# A minibinder on the strands and loops of a DUF3892 protein

The surface covered by the binder lay on a bacterial DUF3892 domain-containing protein. It comprised an exposed strand edge, a neighboring aromatic patch, and an acidic spot flanked by loops. The binder was an 85-residue miniprotein. All structures and binding effects described here came from computation, not measurement.

Target sequence: MKIYLITQDLVHGYDTYDSAVVSAESEEDAKNIHPSECVTHIKDGMWMGTFTKGGEYEYTSRNWVSASNLDQVKVQYIGESKRGRGLILSSFNAG

Starting binder: GRLLKDGGELYRQLVVVTVNGRNKGFEVSVVITKKTLEVYVYKDLYKILRKYPDIRKAATKYIKSKFPKARNYPLIIKLRRRRFR

Predicted structure:
Amino acid sequence: MKIYLITQDLVHGYDTYDSAVVSAESEEDAKNIHPSECVTHIKDGMWMGTFTKGGEYEYTSRNWVSASNLDQVKVQYIGESKRGRGLILSSFNAG
Amino acid sequence: GRLLKDGGELYRQLVVVTVNGRNKGFEVSVVITKKTLEVYVYKDLYKILRKYPDIRKAATKYIKSKFPKARNYPLIIKLRRRRFR
């Protein structure tokens, strides 16, 4: 896996993410990773999470770019990873 | 959780509510003081909790279950308007 820095400048304010470090297959794949650990995937242009027992929910918090607007995510390759795909760390503006 | 200057302790908590057959997840801020559980929400969740008392009751029970040391504290839902310090 490759390590990427993902950033965005569209969404600001309290309780927003400005950046994250992710392990991903490609730049395109990195854009599909949300900085919140609650988010597991995209479905129908929406960030989604998964219940522990199965099933899914729409992730409604507006703290990152919309899943329909991923072109606004900037991606920078920063290294190689032996980790599986996913979030490594994030920068959260708690207010 | 993060310690605030007033002695409260700040946590993030996922709350999922079901509205019109759709499961909607919101990350809320929970501040545990010595006397209360304060739950800060944005306008969209705030309106849902005002409109649907059964959803508000279930969300309250769920949040209390995640903070057992404060399970007997009054839970107060507040609109997020201020910076936590």
């Amino acid at each position: 896996m490759k390590i990427y820095l993902i950033t965005q400048d569209l969404v600001h304010g309290y309780d927003t993410y400005d950046s994250a470090v992710v392990s991903a297959e490609s730049e395109e794949d990195a854009k599909n990773i949300h900085p919140s650990e609650c988010v597991t995937h995209i479905k129908d242009g929406m960030w989604m999470g998964t219940f522990t027992k199965g099933g899914e929910y729409e992730y409604t918090s507006r703290n990152w770019v919309s899943a329909s607007n991923l072109d606004q995510v900037k991606v920078q390759y920063i290294g190689e990873s032996k980790r599986g795909r996913g979030l490594i760390l994030s920068s959260f503006n708690a207010g | 959780g993060r310690l605030l200057k007033d002695g409260g302790e700040l946590y993030r908590q996922l709350v999922v509510v079901t509205v019109n057959g759709r499961n909607k997840g919101f990350e809320v801020s929970v501040v545990i003081t010595k006397k209360t559980l304060e739950v800060y929400v944005y306008k969209d969740l705030y309106k849902i909790l005002r409109k649907y008392p059964d959803i508000r009751k279930a969300a309250t029970k769920y949040i209390k279950s995640k903070f057992p040391k404060a399970r007997n504290y009054p839970l107060i839902i507040k609109l997020r308007r201020r910076r936590f310090r």

Initially, the binder's third strand paired with the target's edge, Asn23 and Gly25 making backbone hydrogen bonds to target Glu58 and Thr60. On its second strand, Leu14 lay against target Cys38 and Tyr57, and Val16 against target Phe51 and Tyr57. Binder Arg12, Tyr42 and Arg80 surrounded target Asp15.

Every mutation was made in the binder, and each variant was built from and compared with the parent, the best design up to that point.

## The paired strand and the loop beside Asp15

Lys24Arg + Gly25Ala fell far short of the parent in predicted binding. Arg24 rested on target Thr60, which lysine had only grazed. Ala25 kept the backbone bonds and added a methyl against target Tyr57, but binder Glu27 lost contact with target Ser36 and Cys38. The methyl may have crowded the paired strands, although arginine's contribution could not be separated.

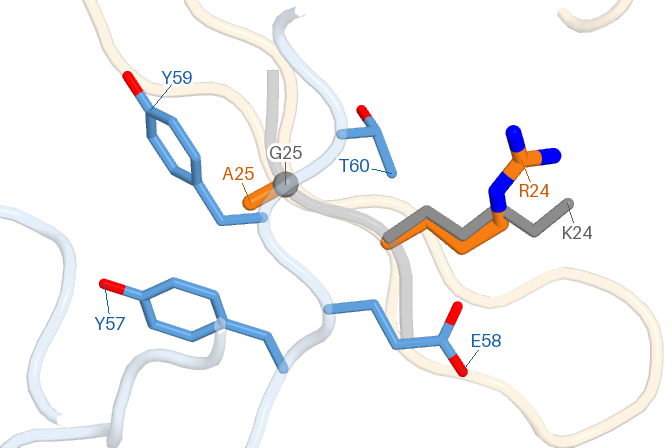
Gly25Ala and Lys24Arg near target Tyr57, Glu58, Tyr59 and Thr60, with old side chains gray, new ones orange and target residues blue. The close-ups each come from a single predicted structure, whose polar contacts are dashed; the discussion ignores those that don't recur across predictions.

The Arg22Gln + Ser29Glu + Tyr42Pro variant was expected to bind much less strongly, and yielded no reliable model of the complex. It removed Arg22's salt bridge to target Glu58 and Tyr42's hydrogen bonds to target Tyr14 and Asp15. It also put an acid at position 29, near that aspartate, where repulsion was plausible.

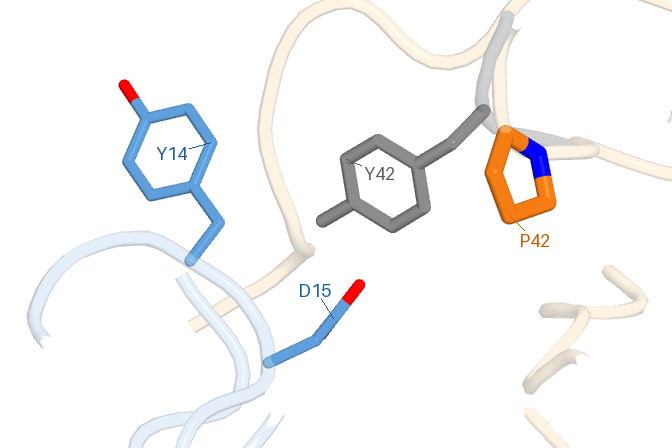
Tyr42Pro laid onto the parent's pose, beside target Tyr14 and Asp15.

With Gly25Ala + Tyr42Asn, predicted binding went down. Alanine again touched target Tyr57, while Asn42 gave up tyrosine's bonds and only brushed target Thr60 and Ser61. Binder Arg12 lost its salt bridge to target Asp15, though Ser29 gained a hydrogen bond there. Both variants containing Ala25 had now lost ground, which cast suspicion on it without isolating it.

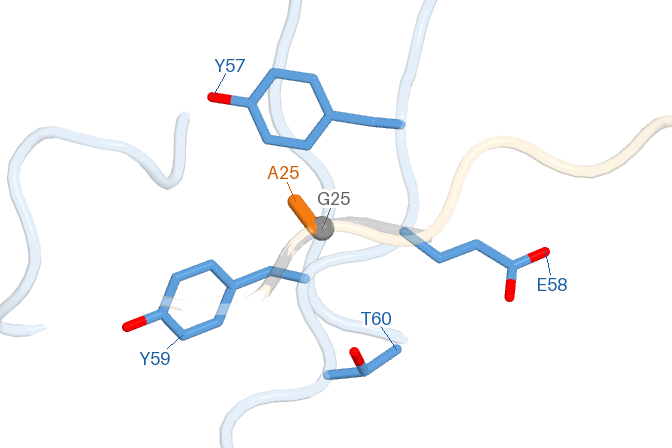
Gly25Ala beside target Tyr57, Glu58, Tyr59 and Thr60.

The computed affinity of Lys24Met + Glu27Tyr came out far behind, with no dependable placement on the target. Lys24 had contributed little contact, but Glu27 had hydrogen-bonded to target Ser36 and Tyr59 and lain against Cys38. A bulky ring may have fitted that space poorly.

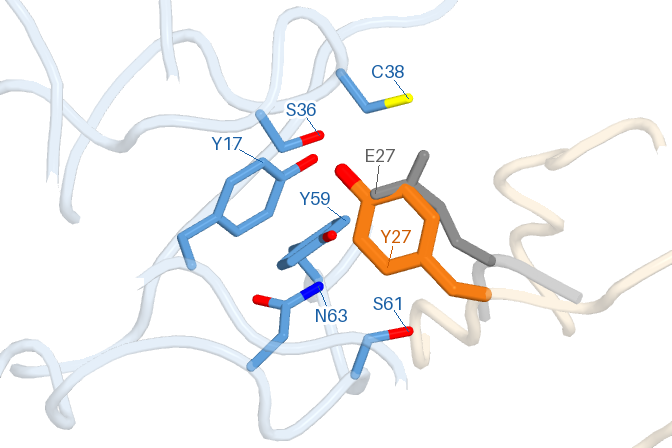
Glu27Tyr superimposed on the parent's pose, near target Ser36, Cys38, Tyr59 and Ser61.

Glu27Leu alone underperformed the parent in the prediction. Leucine kept the backbone bond to target Ser61 but lost glutamate's side-chain bonds and packing. Binder Arg12 also stopped packing on target Asp15 and Phe92. Leucine's branched shape apparently offered too little in exchange, despite new contacts elsewhere.

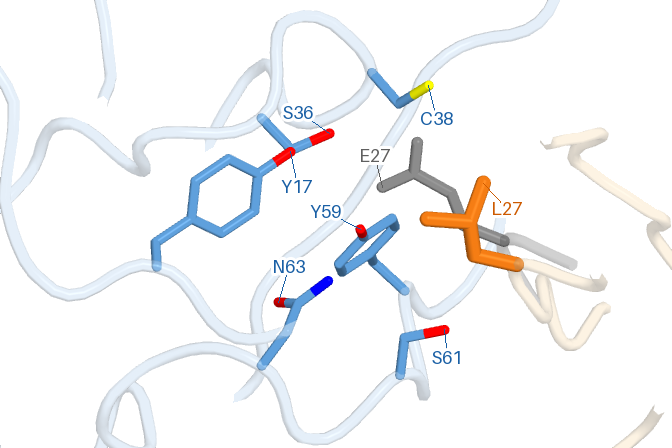
Glu27Leu near target Ser36, Cys38, Tyr59 and Ser61.

## The aromatic patch and the binder's tail

The Arg12Gly + Val16Tyr + Arg80Lys variant was predicted to bind far less strongly, and settled in a different pose. Neither Gly12 nor Lys80 held steady contact, so both salt bridges to target Asp15 disappeared. Tyr16 lay by target Ser90 and Phe92, away from valine's seat on Phe51 and Tyr57. Lost charge pairing, added bulk or both could have driven the move.

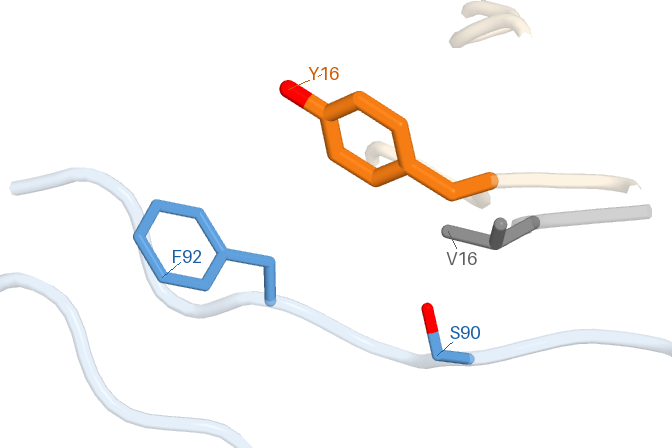
Val16Tyr near target Ser90 and Phe92, with the old binder laid onto the new pose.

Making Glu27Arg + Tyr42Asp + Phe84Leu sent modelled binding sharply down and left the pose uncertain. The charge at position 27 was reversed, and an acid replaced the tyrosine touching target Asp15, which could have caused repulsion. Phe84 had bonded to target Gly95 through its backbone, a contact that does not inherently require a ring.

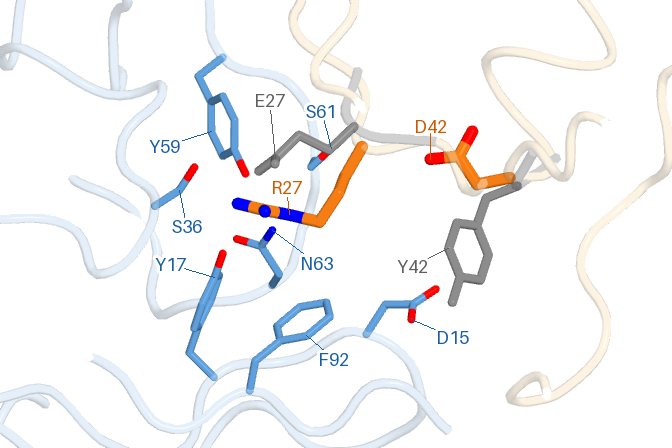
Glu27Arg and Tyr42Asp overlaid on the parent's pose, near target Asp15, Ser36, Tyr59 and Ser61.

For Lys24Ile + Ser29Asn + Arg82His, predicted affinity came out ahead, and this variant became the parent. Asn29 hydrogen-bonded to target Asp15, which serine had scarcely reached. Ile24 and His82, like their predecessors, only skimmed the target. The longer amide offered a plausible explanation, as did isoleucine's preference for strands, but neither was tested alone.

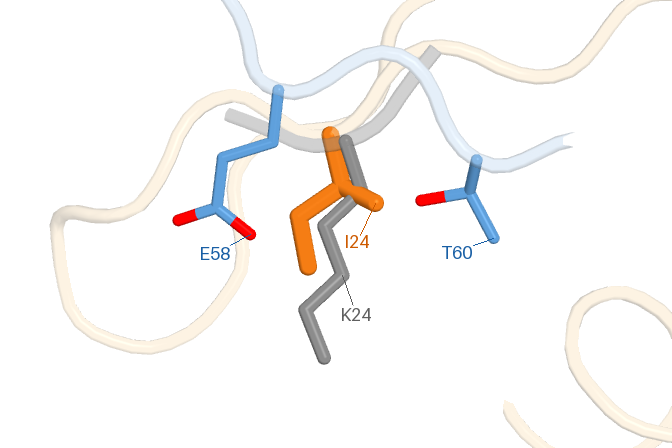
Lys24Ile beside target Glu58 and Thr60.

Phe84Leu roughly matched the parent in computed binding and was not kept. Position 84 lost its backbone bond and packing with target Gly95, while binder Ile24 and Glu27 gained contacts with target Thr60 and Ser61. The tail's last contacts therefore seemed dispensable.

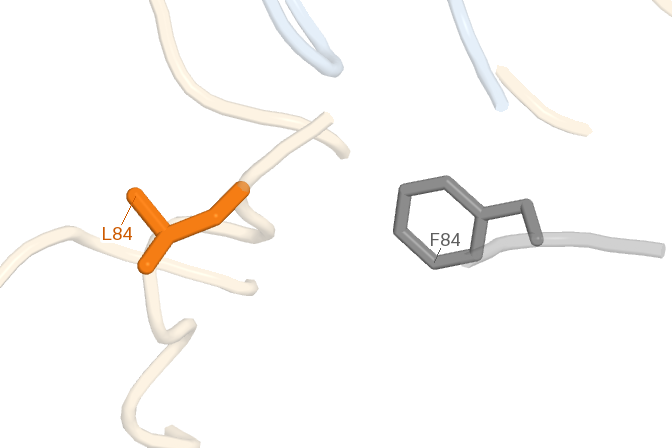
Phe84Leu with the old binder laid onto the new pose, and no target residue close enough to draw.

## Side chains around Cys38, Tyr57 and Tyr59

The Glu27Pro variant was expected to bind about as strongly as the parent, which stayed in place. Proline lost the hydrogen bonds to target Ser36 and Tyr59 but still lay against Tyr59, now joined by binder Leu14. Together with the leucine result, this suggested that packing on Tyr59 could compensate for glutamate's lost bonds.

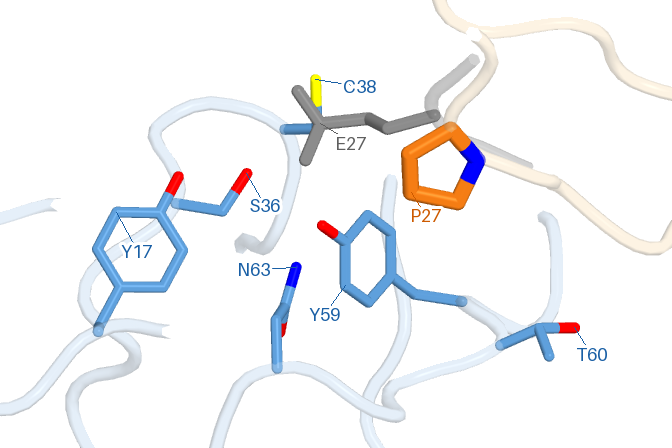
Glu27Pro near target Ser36, Cys38, Tyr59 and Thr60.

With Val16Ala + Asn29Gln, expected binding dropped steeply. Alanine still reached target Phe51 but no longer Tyr57. Glutamine, one methylene longer than asparagine, lost the hydrogen bond to target Asp15. Both positions appeared sensitive to side-chain size, though their costs could not be divided.

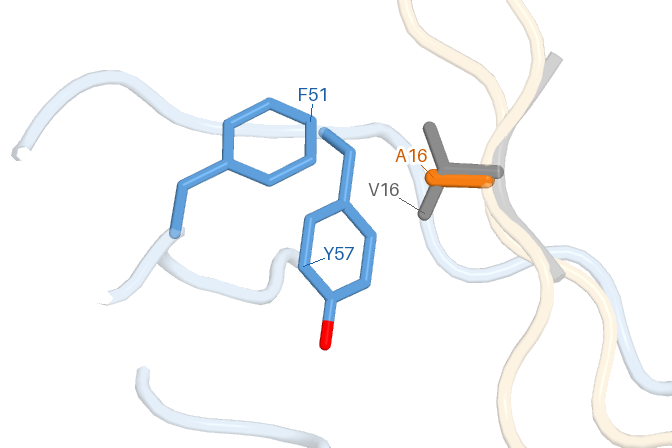
Val16Ala beside target Phe51 and Tyr57.

The modelled affinity of Leu14Ser + His82Arg came out far behind, and no convincing complex emerged. Arg82 merely restored a starting residue at the rim. The likelier cause was Ser14, too small and polar to cover target Cys38 and Tyr57 as leucine had.

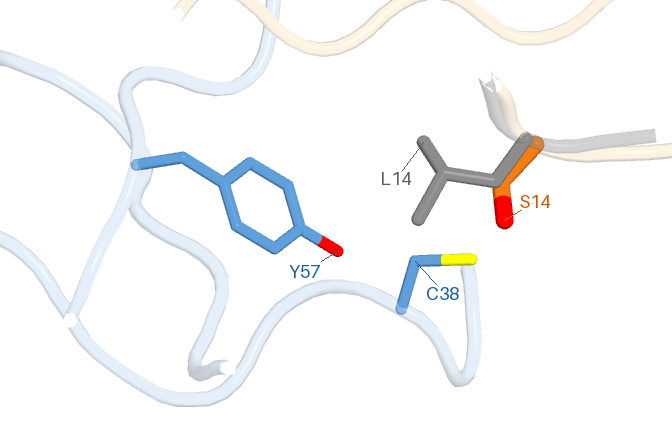
Leu14Ser beside target Cys38 and Tyr57.

Glu27Met + Ile48Arg outperformed the parent in predicted binding and replaced it. Methionine exchanged glutamate's side-chain hydrogen bonds for packing on target Tyr59 and Ser61, and its backbone bonded to Ser61. Binder Leu14 also reached Tyr59. A flexible, unbranched chain may have suited this ring better than leucine had. Neither residue at helix position 48 touched the target steadily, but an indirect benefit from arginine remained possible.

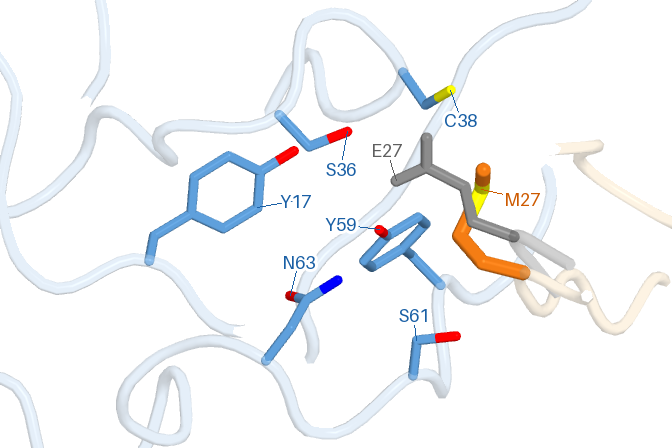
Glu27Met near target Ser36, Cys38, Tyr59 and Ser61.

## The acidic spots and the rim

The Tyr42Val variant was predicted to bind more strongly, and it became the parent. Valine gave up tyrosine's hydrogen bonds to the target's Tyr14 backbone and Asp15, leaving only glancing contact. Meanwhile, binder Arg48 gained a hydrogen bond to target Thr60, and Arg80 settled against target Tyr14. Removing the ring may have let these neighbors adjust. Smaller size was not a general rule, however, since asparagine, aspartate and proline had appeared here in variants with weaker predictions.

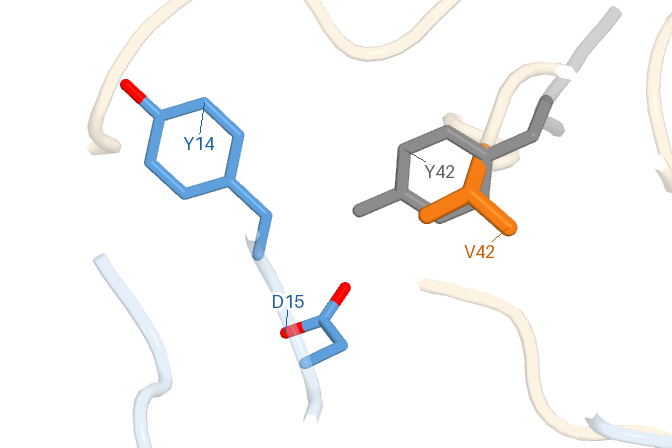
Tyr42Val beside target Tyr14 and Asp15.

Introducing Arg12Glu + Ile24Glu + Val42Ala lowered computed binding greatly. Glu12 still touched target Phe92 but brought negative charge close to Asp15. Glu24 traded isoleucine's packing on target Glu58 for a hydrogen bond and packing with Thr60, while Ala42 lost contact. Binder Arg22's salt bridge, Arg48's hydrogen bond and Val16's hold on target Tyr57 also vanished. Adding acids near two target carboxylates was a likely liability.

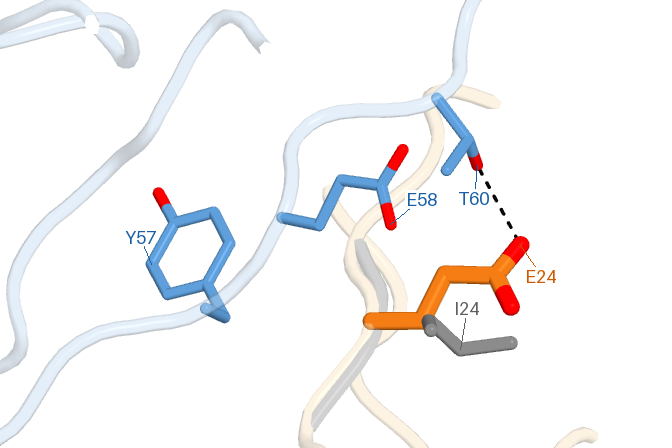
Ile24Glu near target Tyr57, Glu58 and Thr60.

The predicted affinity of Val16Leu + Arg22Tyr + His82Tyr came out far behind, without a trustworthy pose. Leucine enlarged the side chain seated on target Phe51 and Tyr57, Tyr22 could not form the salt bridge to target Glu58, and Tyr82 replaced a peripheral histidine. Crowding or lost charge pairing could each have mattered.

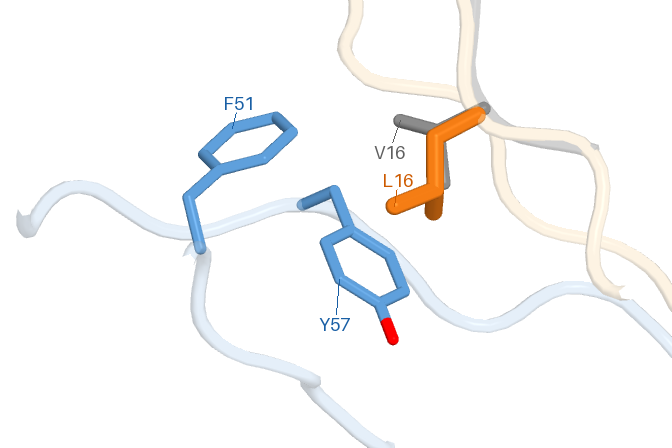
Val16Leu placed on the parent's pose, beside target Phe51 and Tyr57.

## The whole interface

The best design was the Tyr42Val variant, carrying Lys24Ile + Glu27Met + Ser29Asn + Tyr42Val + Ile48Arg + Arg82His relative to the start. It was predicted to bind far better than the starting binder, with a confidently modelled interface.

Final binder: GRLLKDGGELYRQLVVVTVNGRNIGFMVNVVITKKTLEVYVVKDLYKRLRKYPDIRKAATKYIKSKFPKARNYPLIIKLRRHRFR

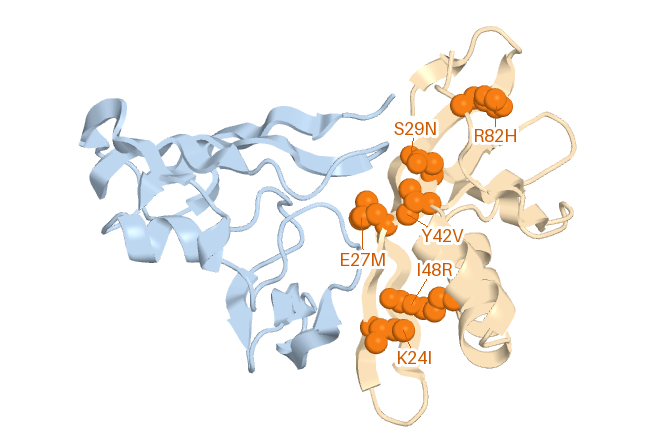
The whole final complex, with the target pale blue, the binder pale orange and side chains that differ from the start as orange spheres.

The predictions favored a binder strand paired with target Glu58 and Thr60 through Asn23 and Gly25, with glycine the safer choice at 25. Beside it, they favored hydrophobic cover of target Cys38, Phe51 and Tyr57 by binder Leu14 and Val16. Every smaller or larger replacement of those two fared poorly, though always alongside other mutations. At binder position 27, contact with target Tyr59 seemed more important than charge: methionine, glutamate and proline supplied it, whereas leucine did not.

Around the target's acids, the predictions favored positive charges and hydrogen-bond donors. Binder Arg22 paired with Glu58, Arg80 and Asn29 engaged Asp15, and Arg12 rested on nearby Phe92. Valine was preferred to tyrosine at binder position 42, with Arg48 reaching target Thr60, while position 84 tolerated change. The changes to avoid, by these predictions, were new acids near target Asp15 or Glu58, loss of the arginines serving them, and resizing of the side chains on the aromatic patch.